Designing an antibody Fv against a DUF3237 domain-containing protein

The target was a DUF3237 domain-containing protein from Terrabacteria group bacterium ANGP1: MRLEPLCRLEMQYEPDAAWLRPYGDKEGAAFGYGRGTVEGPRLRGKGVWANHPRRREDGVWCPDCHGFITTDEGVKIIFTLQGYSIDEATPAVRRAIVAAIWFRAQDERYRWLNYHICVGEGEIDETTEMWWFNISAVVNETAVAPPKIAWAKAPWA

The starting Fv, with heavy (HC) and light (LC) chains each numbered sequentially: VH: QVQLVESGGGVVQPGRSLRLSCAASGFTSGDKPAHWVRQTTGKGLEWVAIIKSDDGKKYYADSVKGRLTISRDNSKNTLYLQMNSLRVEDTALYYCARVARSTDPKKWNQIIWGQGTMVTVSS VL: DIQMTQSPSTLSASVGDRVTITCRASQSVKDYLAWYQQKPGKAPNLLIYKASYLQSGVPSRFSGSGSGTEFTLTISSLQPDDFATYYCQQTNSTYTFGQGTRVEIK

Modelled complex:
Amino acid sequence: MRLEPLCRLEMQYEPDAAWLRPYGDKEGAAFGYGRGTVEGPRLRGKGVWANHPRRREDGVWCPDCHGFITTDEGVKIIFTLQGYSIDEATPAVRRAIVAAIWFRAQDERYRWLNYHICVGEGEIDETTEMWWFNISAVVNETAVAPPKIAWAKAPWA
Amino acid sequence: QVQLVESGGGVVQPGRSLRLSCAASGFTSGDKPAHWVRQTTGKGLEWVAIIKSDDGKKYYADSVKGRLTISRDNSKNTLYLQMNSLRVEDTALYYCARVARSTDPKKWNQIIWGQGTMVTVSS
Amino acid sequence: DIQMTQSPSTLSASVGDRVTITCRASQSVKDYLAWYQQKPGKAPNLLIYKASYLQSGVPSRFSGSGSGTEFTLTISSLQPDDFATYYCQQTNSTYTFGQGTRVEIK
């Protein structure tokens, strides 16, 4: 397989968020939302997102982030992001994050995203509550050609 | 008005203890990371300790490990530094640094420093 | 611990001069480096974080560059308000400060 660079996604939490510690037999949980920017050779624009992560008993936060990107051309692309956010035993006030990202796009310019799993690595700064990812598409090098998918027209259109 | 006020400094003999406090007013820091930093005329700025946001993990500079303890009381919006077994080389102006959350969506959260409290350790 | 060495220790300059201060780390700190300004009797004030990002409210004449072990703070045109002591600080694992650079009026 090959990783093809796609973009850098930066996400800033809005100040109003909920953070819950474990209680009884419940894992920790949080809910936050915010805005973002996307810069890169294949994808550029702005995003909005909400993250509903859970905190495992071992202290790993698992992002469960959903949002959309509005490209510079005005195209909406939906994304889902899931992964692991790990605090290393250091004085640094950041967590290292790895994630899988799925995009859903209908516009012909971005439709190729529907055939790739994307992966990202990045960090969250616990002081600023800004997190970022360098995102790459996973390219299958064993494939001769991508599958042909006919776009169905809606019967009501 | 956003302020941090350190207190609890003074003149003490080697081997004694002091407790420094850092009270925030005009904002709440909550579980945000918080630091103690000290300064001397000869050595400049030296990081002392941090208390981190998740689980409240604490880390210390090697020069103070085992003798100084950082803590906080969020109900009083106050950060503490318990200083035991003080040495002459602990003589410094002690600053706290805490996070004030920005209310402007175009601005980052800011780290606010207090004015410092002086600790003098001498026989 | 990571040692941070600044140069020069003292710098004399006139208003309008371009001022450059360097900071060297004993091992790589990637881009996790901050620059602070401190005036007598005052707490330090953050200027630059993550090597090159300007803190909100800091004039654009301040800039930072570098990565790994070599970092530079530049003041493009020195102003009267810029006579102060400057510190670098690595934030990669510990929070070690440089020894400081005092910028004085010539």

Every structure, gain, loss and tie described here was computed, not measured.

1. The first variant changed HC proline 33 to arginine and HC aspartate 55 to valine. The proline had rested against target Val93, and the aspartate had grazed target Arg55. The prediction suggested poorer binding than the starting design, which remained the reference, meaning the best design so far. HC Arg33 formed salt bridges with target Glu126 and Glu129, but the binder shifted and lost contacts, including HC Ile50 against target Pro91. That rearrangement may have outweighed the new charge pairs.

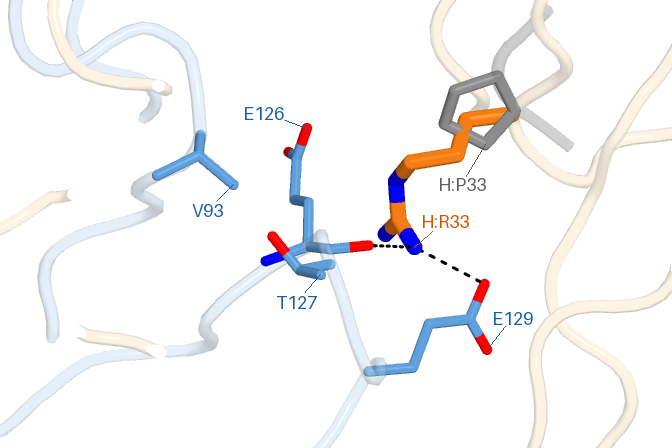
HC proline 33 (gray) to arginine (orange), with target Val93, Glu126 and Glu129 in blue. Only one of the repeated predictions is pictured each time, with dashes for its possible hydrogen bonds; some don't hold up in repeat predictions, and the text doesn't count them.

2. Next came HC isoleucine 50 to tyrosine and HC lysine 52 to alanine. Both old residues had touched target Pro91, and the lysine had also paired with target Asp87 and hydrogen-bonded to the loop backbone. The short version: likely much worse binding. No reliable pose emerged, so crowding by the tyrosine and loss of the lysine's bonds were only possible explanations.

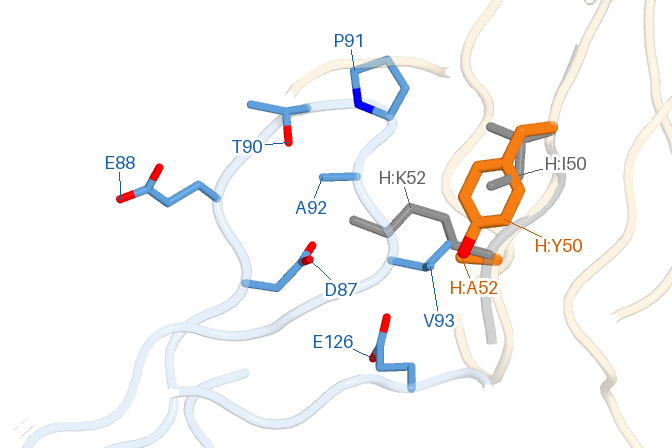
HC isoleucine 50 to tyrosine and lysine 52 to alanine, overlaid on the earlier pose near target Asp87 and Pro91.

3. This variant combined HC lysine 52 to histidine with HC lysine 57 to asparagine. Both lysines had formed salt bridges with target Asp87. The modelled interaction was essentially unaffected. HC His52 hydrogen-bonded to the backbone of target Pro91 and leaned on target Val93, while HC Asn57 made no lasting contact. The bridges seemed replaceable, although new light-chain contacts may have compensated.

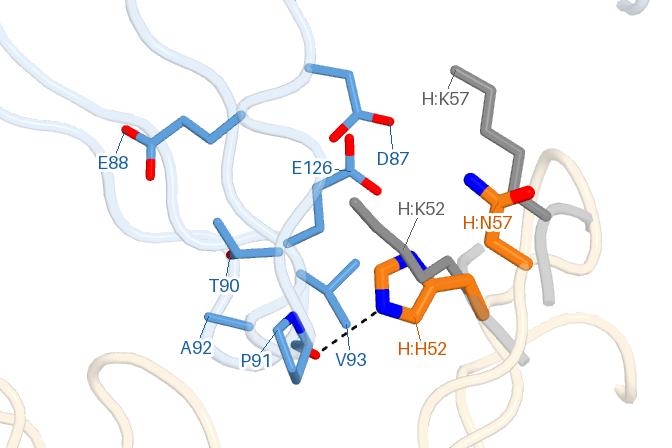
HC lysine 52 to histidine and lysine 57 to asparagine, near target Asp87, Pro91 and Val93.

4. HC isoleucine 50 to tyrosine returned, alongside HC tyrosine 59 to lysine. The isoleucine had touched target Pro91, while the tyrosine had lain along target Ala89, Thr90 and Pro91, hydrogen-bonding to the backbone. Predicted affinity fell sharply relative to the reference. The binder could not be placed with confidence. Both variants with HC Tyr50 had now fared badly, hinting that the ring was too bulky, but neither isolated it.

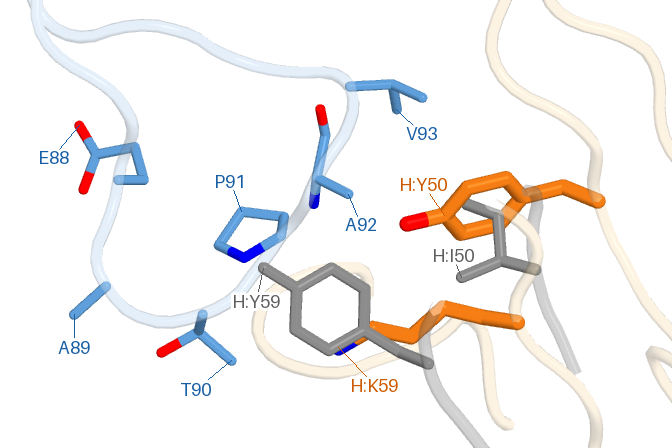
HC isoleucine 50 to tyrosine and tyrosine 59 to lysine, near target Ala89, Thr90 and Pro91.

5. The next substitutions were HC lysine 57 to arginine and HC tryptophan 108 to arginine. The lysine had paired with target Asp87, and the tryptophan had rested on target Gln12. In a word, the prediction was better, and this became the reference. HC Arg57 kept the salt bridge, HC Arg108 lay against target Pro15, and LC Tyr53 gained contacts with target Glu10 and Met130. Positive charge may have suited the acidic stretch around target Pro15, though neither substitution was tested alone.

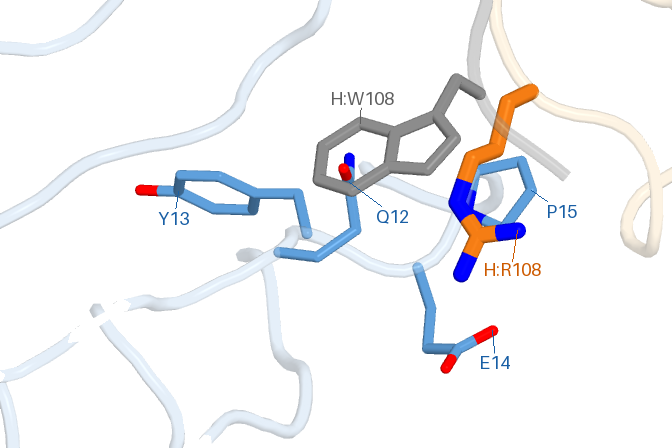
HC tryptophan 108 to arginine near target Gln12, Glu14 and Pro15, with the old binder overlaid on the new pose.

6. This variant changed LC tyrosine 32 to phenylalanine and LC serine 93 to phenylalanine. The tyrosine had pressed against target Arg94 and hydrogen-bonded to target Glu123 and Trp132, while the serine had only brushed target Pro91 and Ala92. The binder was predicted to hold the target far less firmly. LC Phe32 still met target Arg94, but without a hydroxyl it lost both hydrogen bonds. That was a plausible cause, though LC Phe93, which made a backbone hydrogen bond to target Ala92, could have contributed.

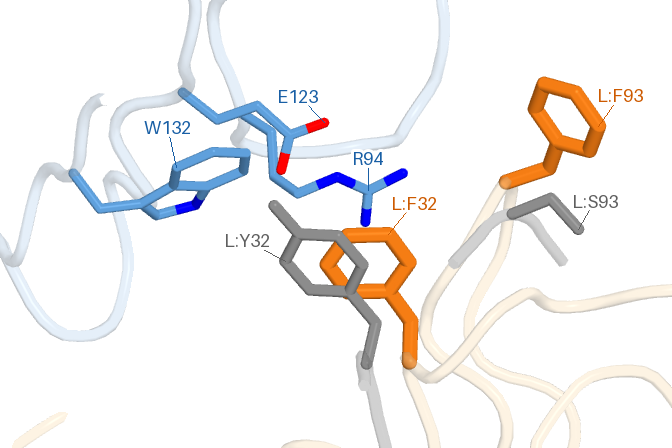
LC tyrosine 32 and serine 93, each to phenylalanine, with target Arg94, Glu123 and Trp132.

7. HC asparagine 109 to phenylalanine replaced a side chain that had hydrogen-bonded to target Glu129. The calculation suggested better binding, and the substitution joined the reference. The ring settled against target Thr127 and Thr128. Threonines offer methyl groups as well as hydroxyls, and covering them was probably worth more than the old hydrogen bond.

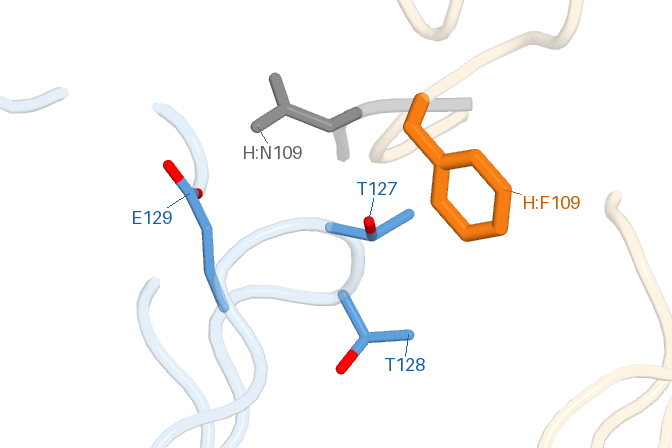
HC asparagine 109 to phenylalanine, near target Thr127, Thr128 and Glu129.

8. LC threonine 91 to leucine altered a residue whose backbone had hydrogen-bonded to target Arg94. In short, binding was expected to stay about the same, and the reference stood. LC Leu91 kept that bond, presumably because it did not depend on the side chain.

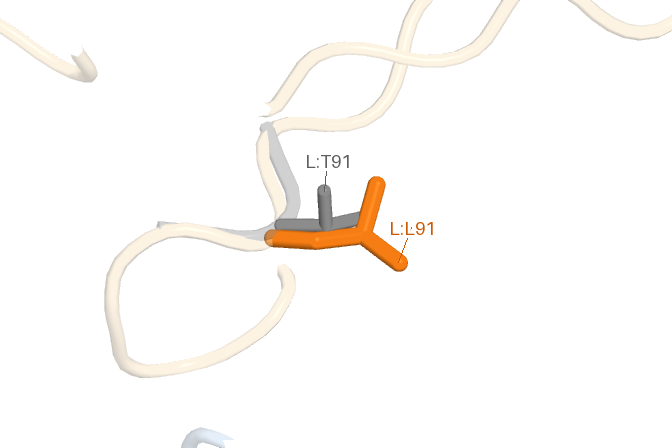
LC threonine 91 to leucine, with no target residue near enough to show.

9. HC phenylalanine 109 to proline replaced the ring lying on target Thr127 and Thr128. The modelled interaction suffered. HC Pro109 touched target Glu129 instead. Losing the threonine packing was a likely cost, and proline may also have constrained the loop.

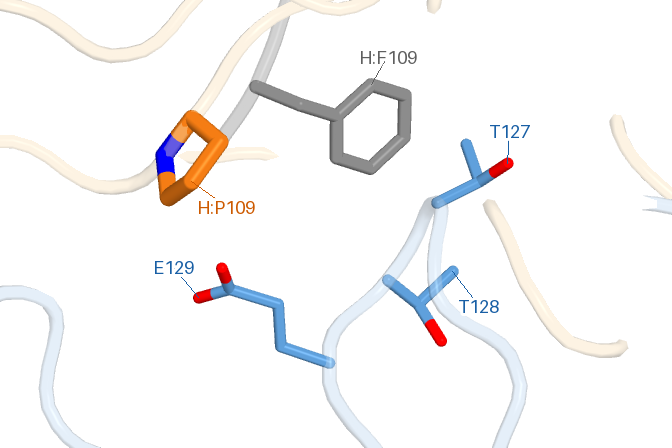
HC phenylalanine 109 to proline, near target Thr127, Thr128 and Glu129.

10. LC tyrosine 32 to alanine came next, at a residue that had contacted target Arg94 and Glu123. Computed affinity fell steeply against the reference. There was no trustworthy pose to inspect, but a methyl group could hardly have supplied the tyrosine's packing or hydrogen bonding.

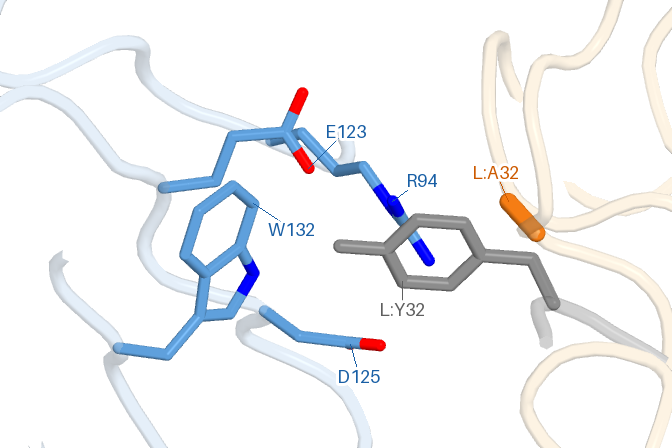
LC tyrosine 32 to alanine, with target Arg94, Glu123 and Trp132.

11. This variant paired HC tyrosine 59 to glutamate with HC arginine 101 to glutamine. The tyrosine had lined target Ala89 through Pro91, and the arginine had formed a salt bridge with target Glu129. Summed up briefly, the prediction was much worse. HC Glu59 retained only the contact with target Pro91, and HC Gln101 merely skimmed target Pro15 and Ala17. Both substitutions also made the binder more negative near an acidic surface, so either could have been responsible.

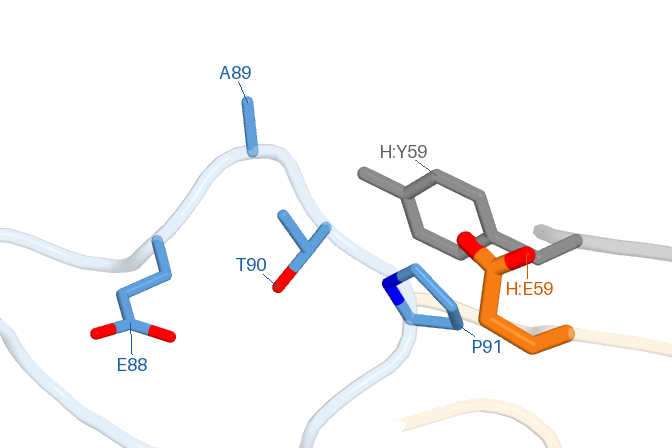
HC tyrosine 59 to glutamate, near target Glu88 through Pro91.

12. LC tyrosine 95 to threonine changed a residue that had nestled against target Pro91 and Ala92 and hydrogen-bonded to the backbone of target Pro91 and Val93. In the model, the binder held the target less firmly. LC Thr95 made no stable contact, probably because it was too short to reach the loop.

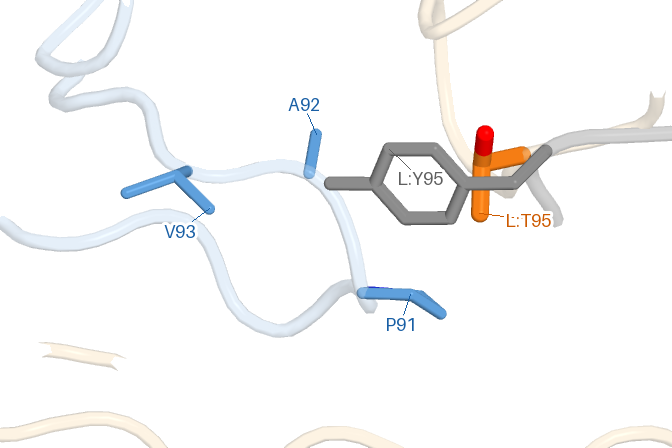
LC tyrosine 95 to threonine, near target Pro91, Ala92 and Val93.

13. HC arginine 57 to histidine came with LC threonine 94 to valine. The arginine had paired with target Asp87, and the threonine had scarcely reached target Pro91. The estimate pointed to poorer binding. HC His57 traded the salt bridge for a hydrogen bond, LC Val94 stayed peripheral, and LC Tyr95 lost its bond to target Val93. Since variant 3 had tolerated losing that bridge, the contacts gave no clear explanation.

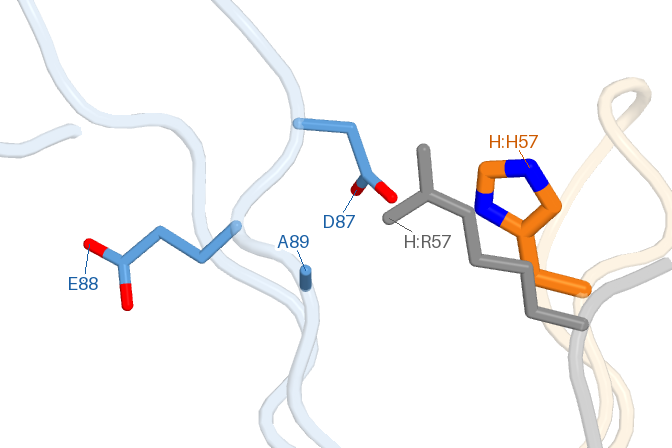
HC arginine 57 to histidine, near target Asp87, Glu88 and Ala89.

14. HC arginine 57 to methionine came with LC lysine 30 to arginine. The old arginine had paired with target Asp87, and the lysine with target Glu123, close to the like charge of target Arg94. The short version: likely better binding, making this the new reference. HC Met57 had no persistent contact, and LC Arg30 kept the lysine's partners. The gain may have been indirect, since HC Arg108 acquired a salt bridge to target Glu14, and both it and LC Tyr49 now hydrogen-bonded to target Gln12.

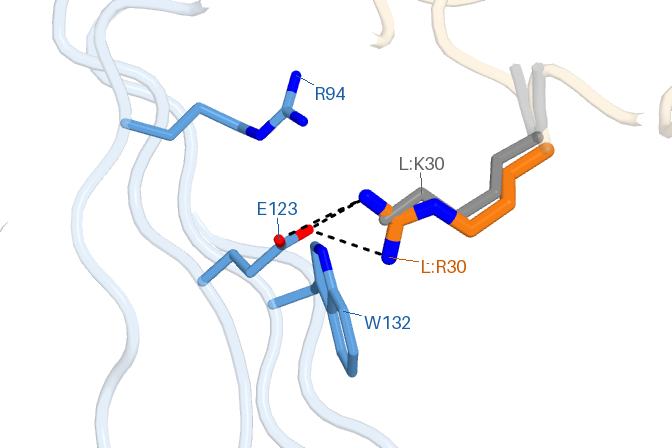
LC lysine 30 to arginine, near target Arg94, Glu123 and Trp132.

15. LC tyrosine 32 to valine replaced the ring that had leaned on target Arg94 and hydrogen-bonded to target Glu123 and Trp132. Predicted affinity dropped relative to the reference. LC Val32 made no consistent contact, and HC Arg108 lost its bonds to target Gln12 and Glu14. Valine apparently lacked the reach and the hydroxyl that suited this site.

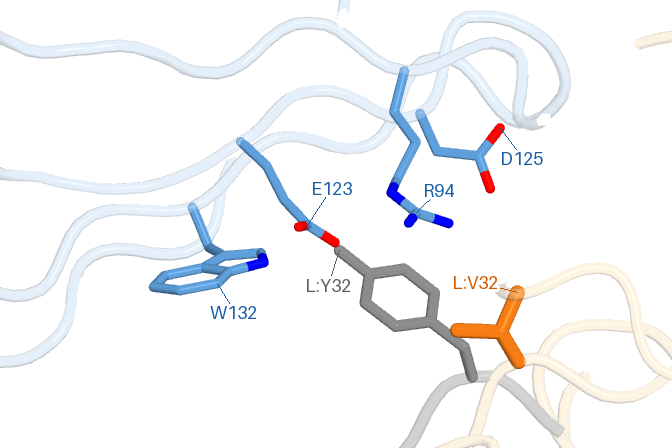
LC tyrosine 32 to valine, with target Arg94, Glu123 and Trp132.

The best design was variant 14, which had a confidently modelled interface and was predicted to bind far better than the start. Its net substitutions were HC lysine 57 to methionine, HC tryptophan 108 to arginine, HC asparagine 109 to phenylalanine and LC lysine 30 to arginine.

Its sequence: VH: QVQLVESGGGVVQPGRSLRLSCAASGFTSGDKPAHWVRQTTGKGLEWVAIIKSDDGMKYYADSVKGRLTISRDNSKNTLYLQMNSLRVEDTALYYCARVARSTDPKKRFQIIWGQGTMVTVSS VL: DIQMTQSPSTLSASVGDRVTITCRASQSVRDYLAWYQQKPGKAPNLLIYKASYLQSGVPSRFSGSGSGTEFTLTISSLQPDDFATYYCQQTNSTYTFGQGTRVEIK

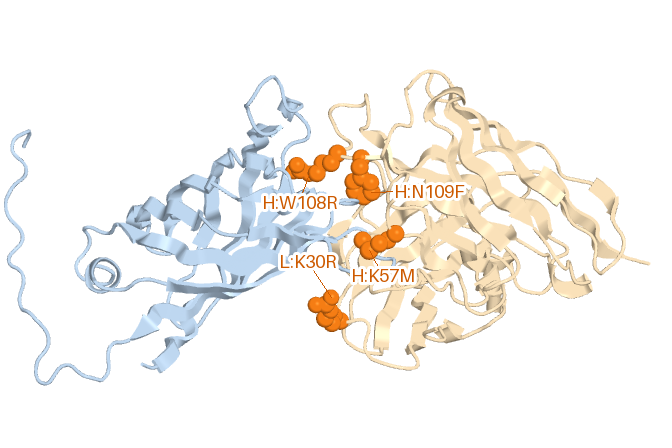
The final complex, with the target pale blue, the binder pale orange and the changed side chains as orange spheres.

The predictions favored tyrosines that both packed and hydrogen-bonded: LC Tyr32 at target Arg94, Glu123 and Trp132, and LC Tyr95 on the target loop around Pro91. HC Ile50 and HC Tyr59 also held that loop and looked worth keeping, though their evidence came from paired substitutions. At HC 109, an aromatic ring by target Thr128 beat both asparagine and proline. Less certainly, the predictions favored arginines at HC 101, HC 108 and LC 30, facing target Glu129, Glu14 and Glu123 respectively.

Salt bridges to target Asp87 appeared optional, and LC 91, which bound through its backbone, accepted leucine. The predictions argued against shrinking the key tyrosines and, more tentatively, against putting large side chains at HC 33 or HC 50, beside the target's Pro91 loop.